The target is a DsrE/DsrF-like family protein from Thiohalomonas denitrificans. Its binding site spans strands, helices and loops, mixing hydrophobic side chains with acidic ones and accessible backbone. The binder is a nanobody, numbered sequentially along its chain. All structures and binding effects here are computed, not measured.

Target sequence: MKLGVVITGEEMAGPAADLLQAAADRNHELRCFLTDTGIRALDQSGIQELVGSDRLTLAVCEFSMERFEQTVPSAVADAVIVGGQYQDAELAHWCDRVVVY

Starting nanobody: QVQLVESGGGLVQAGGTLKLSCAASGSTSGIDRMAWYRQAPGKQRELVASINSFGGTEYADSVKGRFTISKDNAENTLYLRMNSLKPEDTAVYYCKALRPYGWKIVDYWGQGTQVTVSS

The predicted pose of the binder on its target:
Amino acid sequence: MKLGVVITGEEMAGPAADLLQAAADRNHELRCFLTDTGIRALDQSGIQELVGSDRLTLAVCEFSMERFEQTVPSAVADAVIVGGQYQDAELAHWCDRVVVY
Amino acid sequence: QVQLVESGGGLVQAGGTLKLSCAASGSTSGIDRMAWYRQAPGKQRELVASINSFGGTEYADSVKGRFTISKDNAENTLYLRMNSLKPEDTAVYYCKALRPYGWKIVDYWGQGTQVTVSS
């Protein structure tokens, strides 16, 4: 299954990471887009591990990164897509299901 | 497509300084991060320094304080200024660019430039 996850708030980063881990354990294809304060999910170790092991493709909103002064952690620096509205729009087209946090 | 061309390599004595350049051309507006890698004979290619789209930099421990990565966005050129060079810095230096295409990242590599540090 192709599962898309959008994280819009930092308070939901933990629950979203739990969902992504469970979906990865079931071998689903995963894409996650981080926007607004949801970009703080970059600091979640579970998400970093999924990105680092190629079990999750992660994109983050460039404007949110600048606005909230978030950086891409060095552990995943070569793997995170810094983008915007194109990634958000393409997520809806690609996925069998989208979950928004 | 992105093309990367390195220049500025050469032979230098230990303690010397060298400045590498990497000119990027093609679809460069989508590049979000660039880096320098190096490969010494018989060793794996290793990260030397990287710079992201926000100006954040990362350095390998072996080069911290001696090397400086920078980027000229107007010229689409990445630089590596190497000070206090040591014989162990001898390697082929490669420029790398990460360019996303939707939900994929494409890595572009230059051809490399040889840096040789003599004692």
């Amino acid at each position: 299954m192709k599962l898309g996850v959008v994280i819009t708030g930092e308070e939901m980063a933990g629950p979203a990471a739990d969902l992504l881990q469970a979906a990865a354990d079931r071998n689903h294809e995963l894409r996650c887009f981080l926007t607004d304060t949801g970009i703080r999910a970059l600091d979640q170790s579970g998400i970093q591990e999924l990105v680092g092991s190629d079990r999750l493709t992660l994109a983050v909103c460039e404007f949110s990164m600048e606005r909230f002064e978030q950086t891409v952690p060095s552990a995943v620096a070569d793997a995170v897509i810094v983008g915007g509205q194109y990634q958000d729009a393409e997520l809806a087209h690609w996925c069998d299901r989208v979950v928004v946090y | 497509q992105v093309q990367l061309v390195e220049s500025g390599g050469g032979l230098v004595q230990a303690g010397g300084t060298l400045k590498l350049s990497c000119a990027a051309s093609g679809s460069t507006s989508g590049i979000d991060r660039m880096a320098w890698y190096r490969q010494a004979p018989g060793k794996q290619r290793e990260l030397v320094a990287s710079i992201n789209s926000f100006g954040g930099t990362e350095y390998a421990d072996s080069v911290k304080g001696r090397f400086t990565i920078s980027k000229d966005n107007a010229e689409n050129t990445l630089y590596l200024r190497m000070n206090s060079l040591k014989p162990e810095d001898t390697a082929v230096y490669y420029c790398k660019a990460l360019r996303p295409y939707g939900w994929k990242i494409v890595d572009y590599w230059g051809q490399g430039t040889q840096v040789t540090v003599s004692s």

Every mutation is in the binder. Each mutant is built from and compared with the template, the best design so far, which begins as the starting nanobody.

Does predicted binding rise after F54R+G102S? No, it falls. In the template, Phe54 in CDR2 rests against target Glu62, Met65 and Glu66, while the backbone of Gly102 in CDR3 hydrogen-bonds to target Gln87. The mutant cannot be placed reliably, so its contacts are unknown.

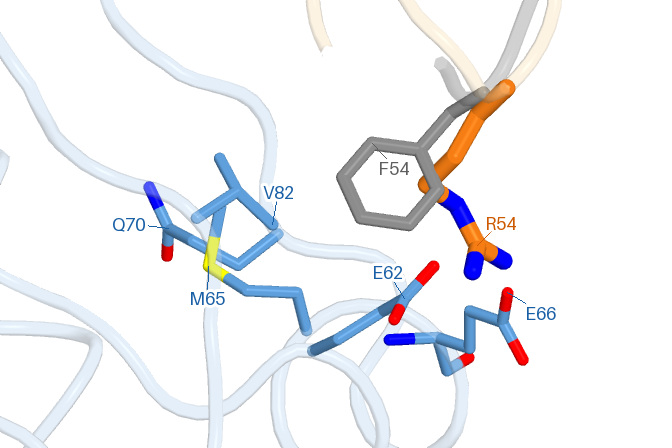
F54R is overlaid on the template's pose near target Glu62, Met65 and Glu66, with the old side chain gray, the new one orange and target residues blue. Throughout, dashed lines are the polar contacts of just the one model drawn; some don't hold up in repeat predictions, and the text doesn't count them.

Does D32P+W103Q enhance modelled binding? No, it reduces it sharply, leaving no dependable pose. Binder Asp32 in CDR1 only grazes the target, but Trp103 in CDR3 lies against target Arg31 to Phe33, Thr57 to Ala59, Gln87 and Leu91, and hydrogen-bonds to the Gln87 backbone. Glutamine probably cannot fill that space, though proline may also distort CDR1.

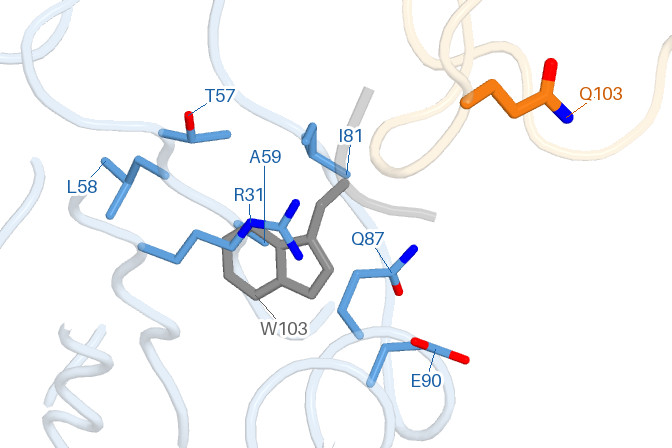
W103Q is overlaid on the template's pose near target Arg31, Ala59 and Gln87.

How does L98V+G102L compare with the template in predicted affinity? It falls short, and its placement is uncertain. Valine shortens the CDR3 side chain that leans on target Asp78, while leucine adds bulk where Gly102 meets target Gln87. Either could be responsible.

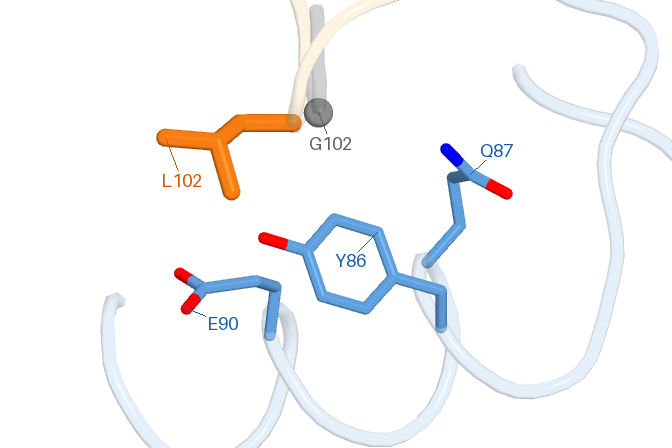
G102L is shown with target Tyr86, Gln87 and Glu90.

Would D32R+F54L be expected to bind better or worse? Worse. It reverses the binder's charge beside target Val80 and Val82 and removes the ring lying on target Met65. With no trustworthy pose, contacts cannot explain the loss.

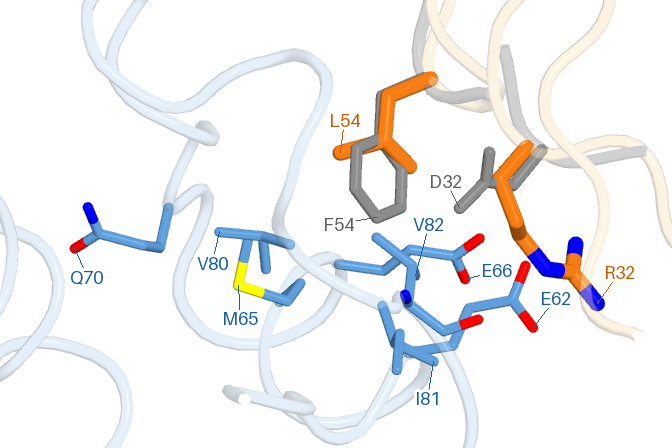
D32R+F54L is overlaid on the template's pose near target Glu62, Met65 and Val82.

Does computed binding rise after L98M+I105M? No, it falls, and the docking is unresolved. In the template's CDR3, Leu98 touches target Asp78 and Ile105 covers target Ala79, Val80 and Ile81. Methionine is also hydrophobic, but being flexible and unbranched, it may fit less snugly.

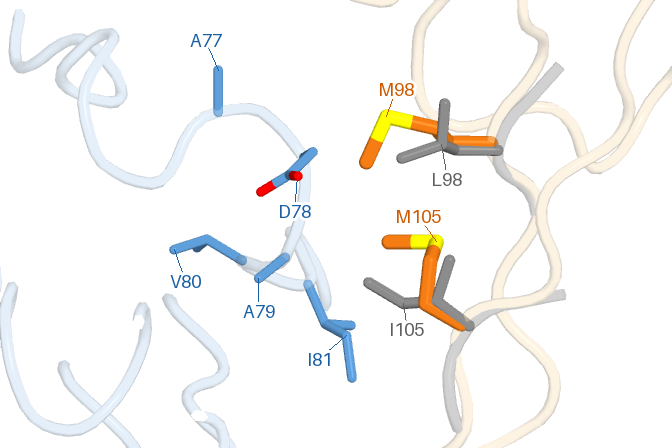
L98M+I105M is shown with target Asp78 to Ile81.

Does K96Y+G102A enhance predicted binding? No, it reduces it, without a clear binding position. Tyrosine cannot form the salt bridge that binder Lys96, in CDR3, makes with target Asp78, and alanine adds a methyl group beside target Gln87. Their effects cannot be separated.

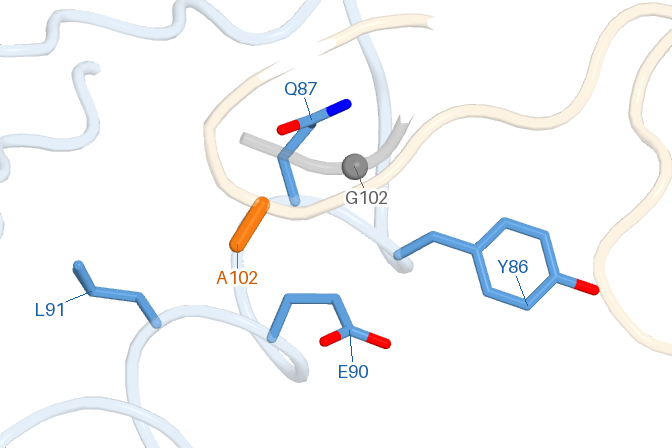
G102A is shown with target Tyr86, Gln87 and Glu90.

How does K96H+P100L compare in modelled affinity? It falls short of the template, with no settled pose. Histidine, short and mostly neutral, is an unlikely substitute in the salt bridge to target Asp78. Replacing binder Pro100, which sits on target Ile81, may also loosen CDR3.

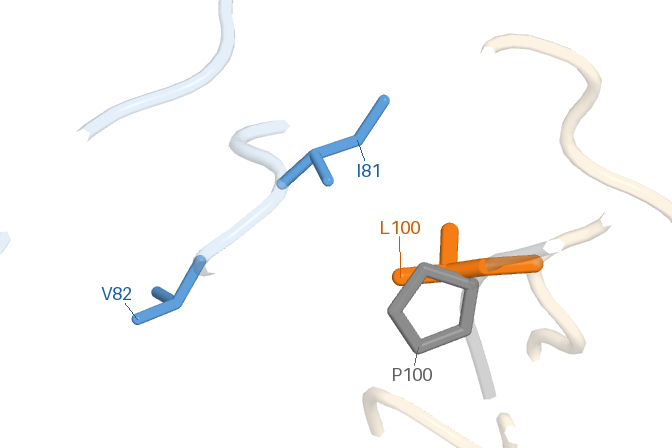
P100L is shown with target Ile81 and Val82.

Would F54L+G102Q be predicted to bind better or worse? Worse, and the new contacts are undetermined. The binder again loses its ring against target Met65 and its glycine beside target Gln87. Both mutants carrying Leu54 lose, but neither tests it alone.

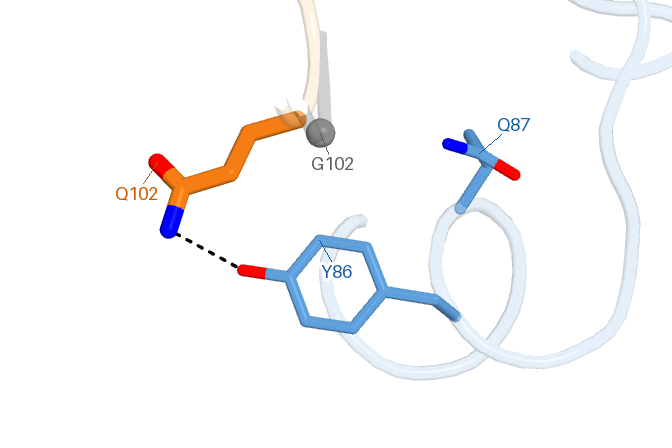
G102Q is shown with target Tyr86 and Gln87.

Does predicted binding rise after S53Y+F54Q? Yes, it rises, and this mutant becomes the template. Binder Ser53 had no lasting contact, whereas Tyr53 lies against target Val72 and Val82. Binder Gln54 leaves the helix that Phe54 touched, nestles against target Thr71 and Val72, and hydrogen-bonds to the backbone of target Gln70 and Val72. A ring on valines and an amide on loop backbone both make chemical sense, though neither is tested alone.

Elsewhere, binder Arg33 gains a hydrogen bond to the target's Asp78 backbone, while binder Tyr37 and Lys96 lose their bonds to that residue. The salt bridge is evidently dispensable in this design.

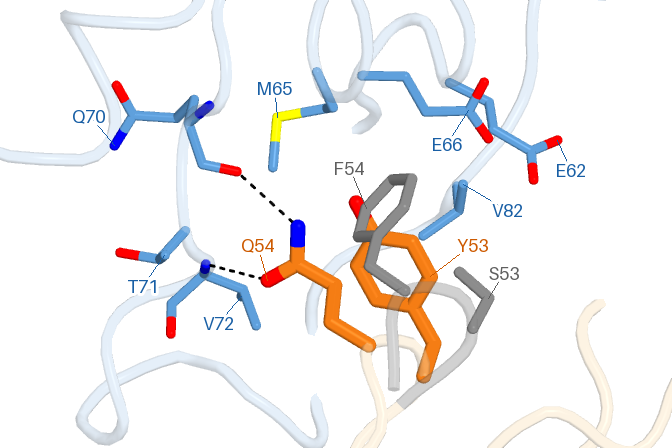
S53Y+F54Q is shown with target Met65, Gln70, Val72 and Val82.

Does D32Y+P100T enhance computed binding? No, it reduces it. Binder Asp32 and Pro100 make only glancing contact in the template. Tyr32 now covers target Val82 and bonds to the Val80 backbone, while Thr100 meets target Ile81 and bonds to the Val82 backbone. Binder Tyr53 also reaches target Glu62.

However, binder Arg33 gives up its hydrogen bonds to the backbone of target Ala77, Asp78 and Val80, instead touching Ala77 and forming a salt bridge with Asp78. That rearrangement may outweigh the gains.

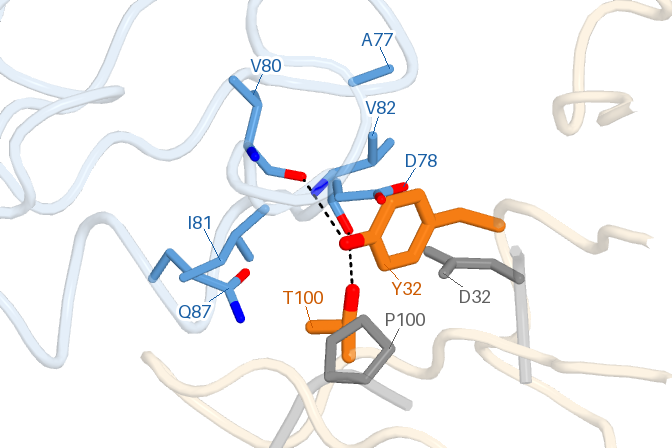
D32Y+P100T is shown with target Val80, Ile81 and Val82.

How does Y53L+L98I compare in predicted affinity? It falls far short of the template and cannot be docked convincingly. Leucine may not span target Val72 and Val82 as the tyrosine ring does, and isoleucine changes the binder's shape against target Asp78.

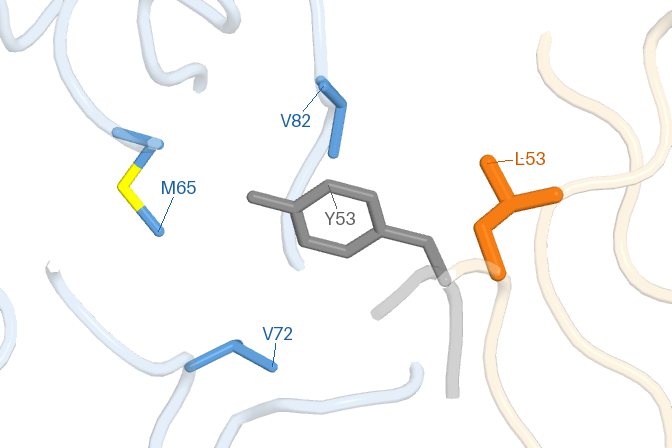
Y53L is overlaid on the template's pose near target Met65, Val72 and Val82.

Would P100L+G102I be expected to bind better or worse? Much worse, with no credible pose. Bulky side chains replace the proline near target Ile81 and the glycine bonded to target Gln87. Both shape the backbone, so CDR3 may no longer present Trp103 properly.

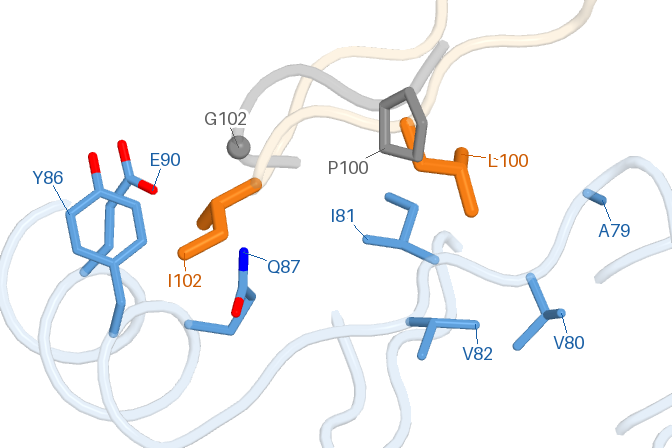
P100L+G102I is overlaid on the template's pose near target Ile81, Tyr86 and Gln87.

Does modelled binding rise after R33H+P100T? Yes, it rises, and both mutations enter the template. In CDR1, His33 lies against target Ala77 and Asp78 in place of arginine's backbone hydrogen bonds. Binder Thr100 contacts target Ile81 more fully than proline did, and binder Asp32 settles onto target Val82. Since P100T also appears in a losing mutant, its value may depend on its partner. Arg33's bonds are evidently replaceable.

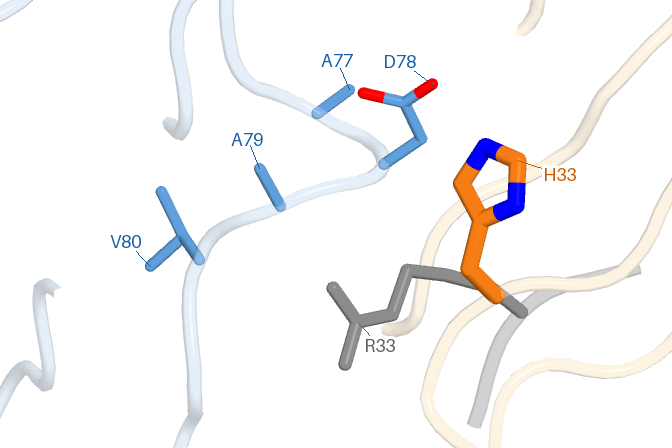
R33H is shown with target Ala77 to Val80.

Does N52Y+G102Q enhance predicted binding? No, it greatly reduces it, and the pose is unreliable. Binder Asn52 in CDR2 only brushes target Val72, and a large ring may crowd that spot. The mutant also replaces the glycine beside target Gln87, a change shared with several other losers.

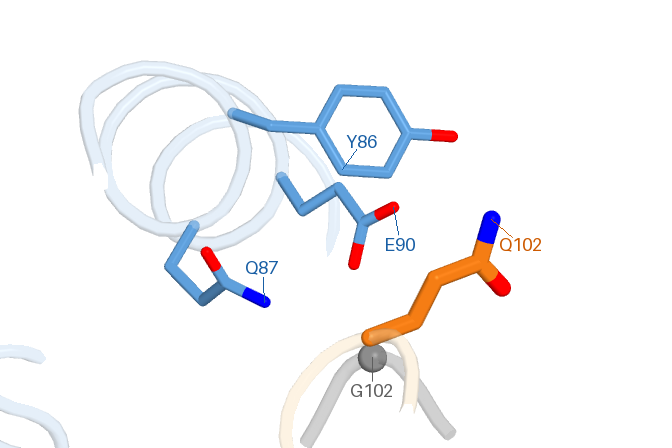
G102Q is overlaid on the template's pose near target Tyr86, Gln87 and Glu90.

How does Q54Y+W103L compare in computed affinity? It falls far below the template, and its position is unclear. Tyrosine removes the amide that bonds to the backbone of target Gln70 and Val72. Leucine lacks tryptophan's breadth and ring NH, so it probably underfills the space between the target's strands and helix.

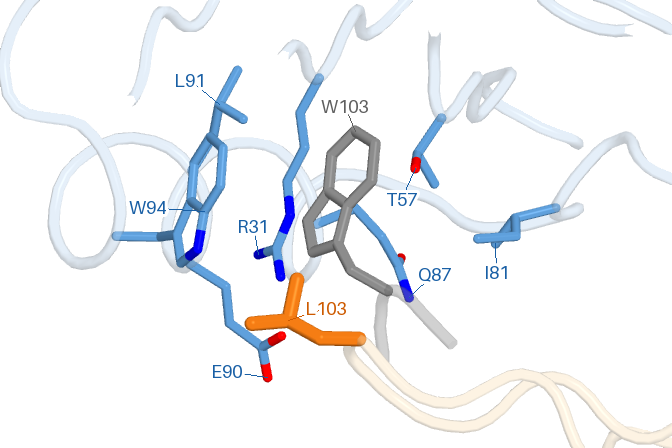
W103L is overlaid on the template's pose near target Arg31, Gln87 and Leu91.

Would D32Y+L98N be predicted to bind better or worse? Better, and it becomes the template. Binder Tyr32 keeps Asp32's contact with target Val82 and adds a hydrogen bond to target Glu62. Binder Asn98 hydrogen-bonds to the backbone of target Asp78, where leucine merely touched the residue. D32Y was earlier part of a loss, with Arg33 and Leu98 present and a different bonding partner, so its surroundings probably matter.

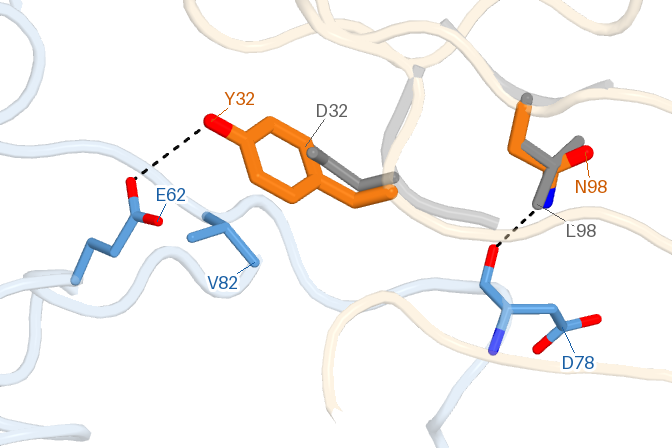
D32Y+L98N is shown with target Glu62, Asp78 and Val82.

This mutant is the best design overall, carrying D32Y+R33H+S53Y+F54Q+L98N+P100T. It is predicted to bind far better than the starting nanobody, with a confidently modelled interface.

Final nanobody: QVQLVESGGGLVQAGGTLKLSCAASGSTSGIYHMAWYRQAPGKQRELVASINYQGGTEYADSVKGRFTISKDNAENTLYLRMNSLKPEDTAVYYCKANRTYGWKIVDYWGQGTQVTVSS

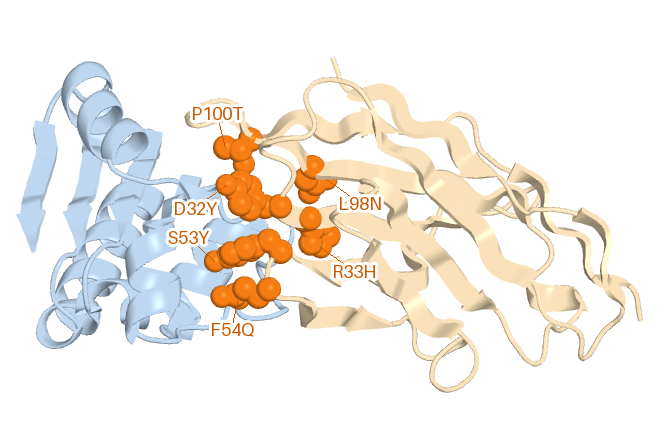
The final complex is shown with the target pale blue, the binder pale orange and side chains that differ from the start as orange spheres.

The predictions favor a hydrophobic anchor in CDR3. Binder Trp103 lies between the target's strands and the helix bearing Gln87, Glu90 and Leu91, with Gly102 beside it bonding to Gln87. Binder Thr100 and Ile105, both branched, cover target Ile81, while Tyr32 and Tyr53 lay aromatic rings against target Val82, with Tyr32 also bonding to target Glu62.

Along the target's loops, the predictions favor polar side chains. Binder Gln54 bonds to the backbone of target Gln70 and Val72, and binder Asn98 to that of target Asp78. Binder His33 rests on target Ala77 and Asp78, and binder Glu58 bonds to target Ser74. A salt bridge to Asp78 does not appear necessary.

The changes to avoid are shrinking binder Trp103 or Tyr53, giving Gly102 a side chain, and putting leucine at binder position 54 or 100. Every mutant with one of these is predicted to bind worse, but mutations always come in pairs here, so each warning remains an inference.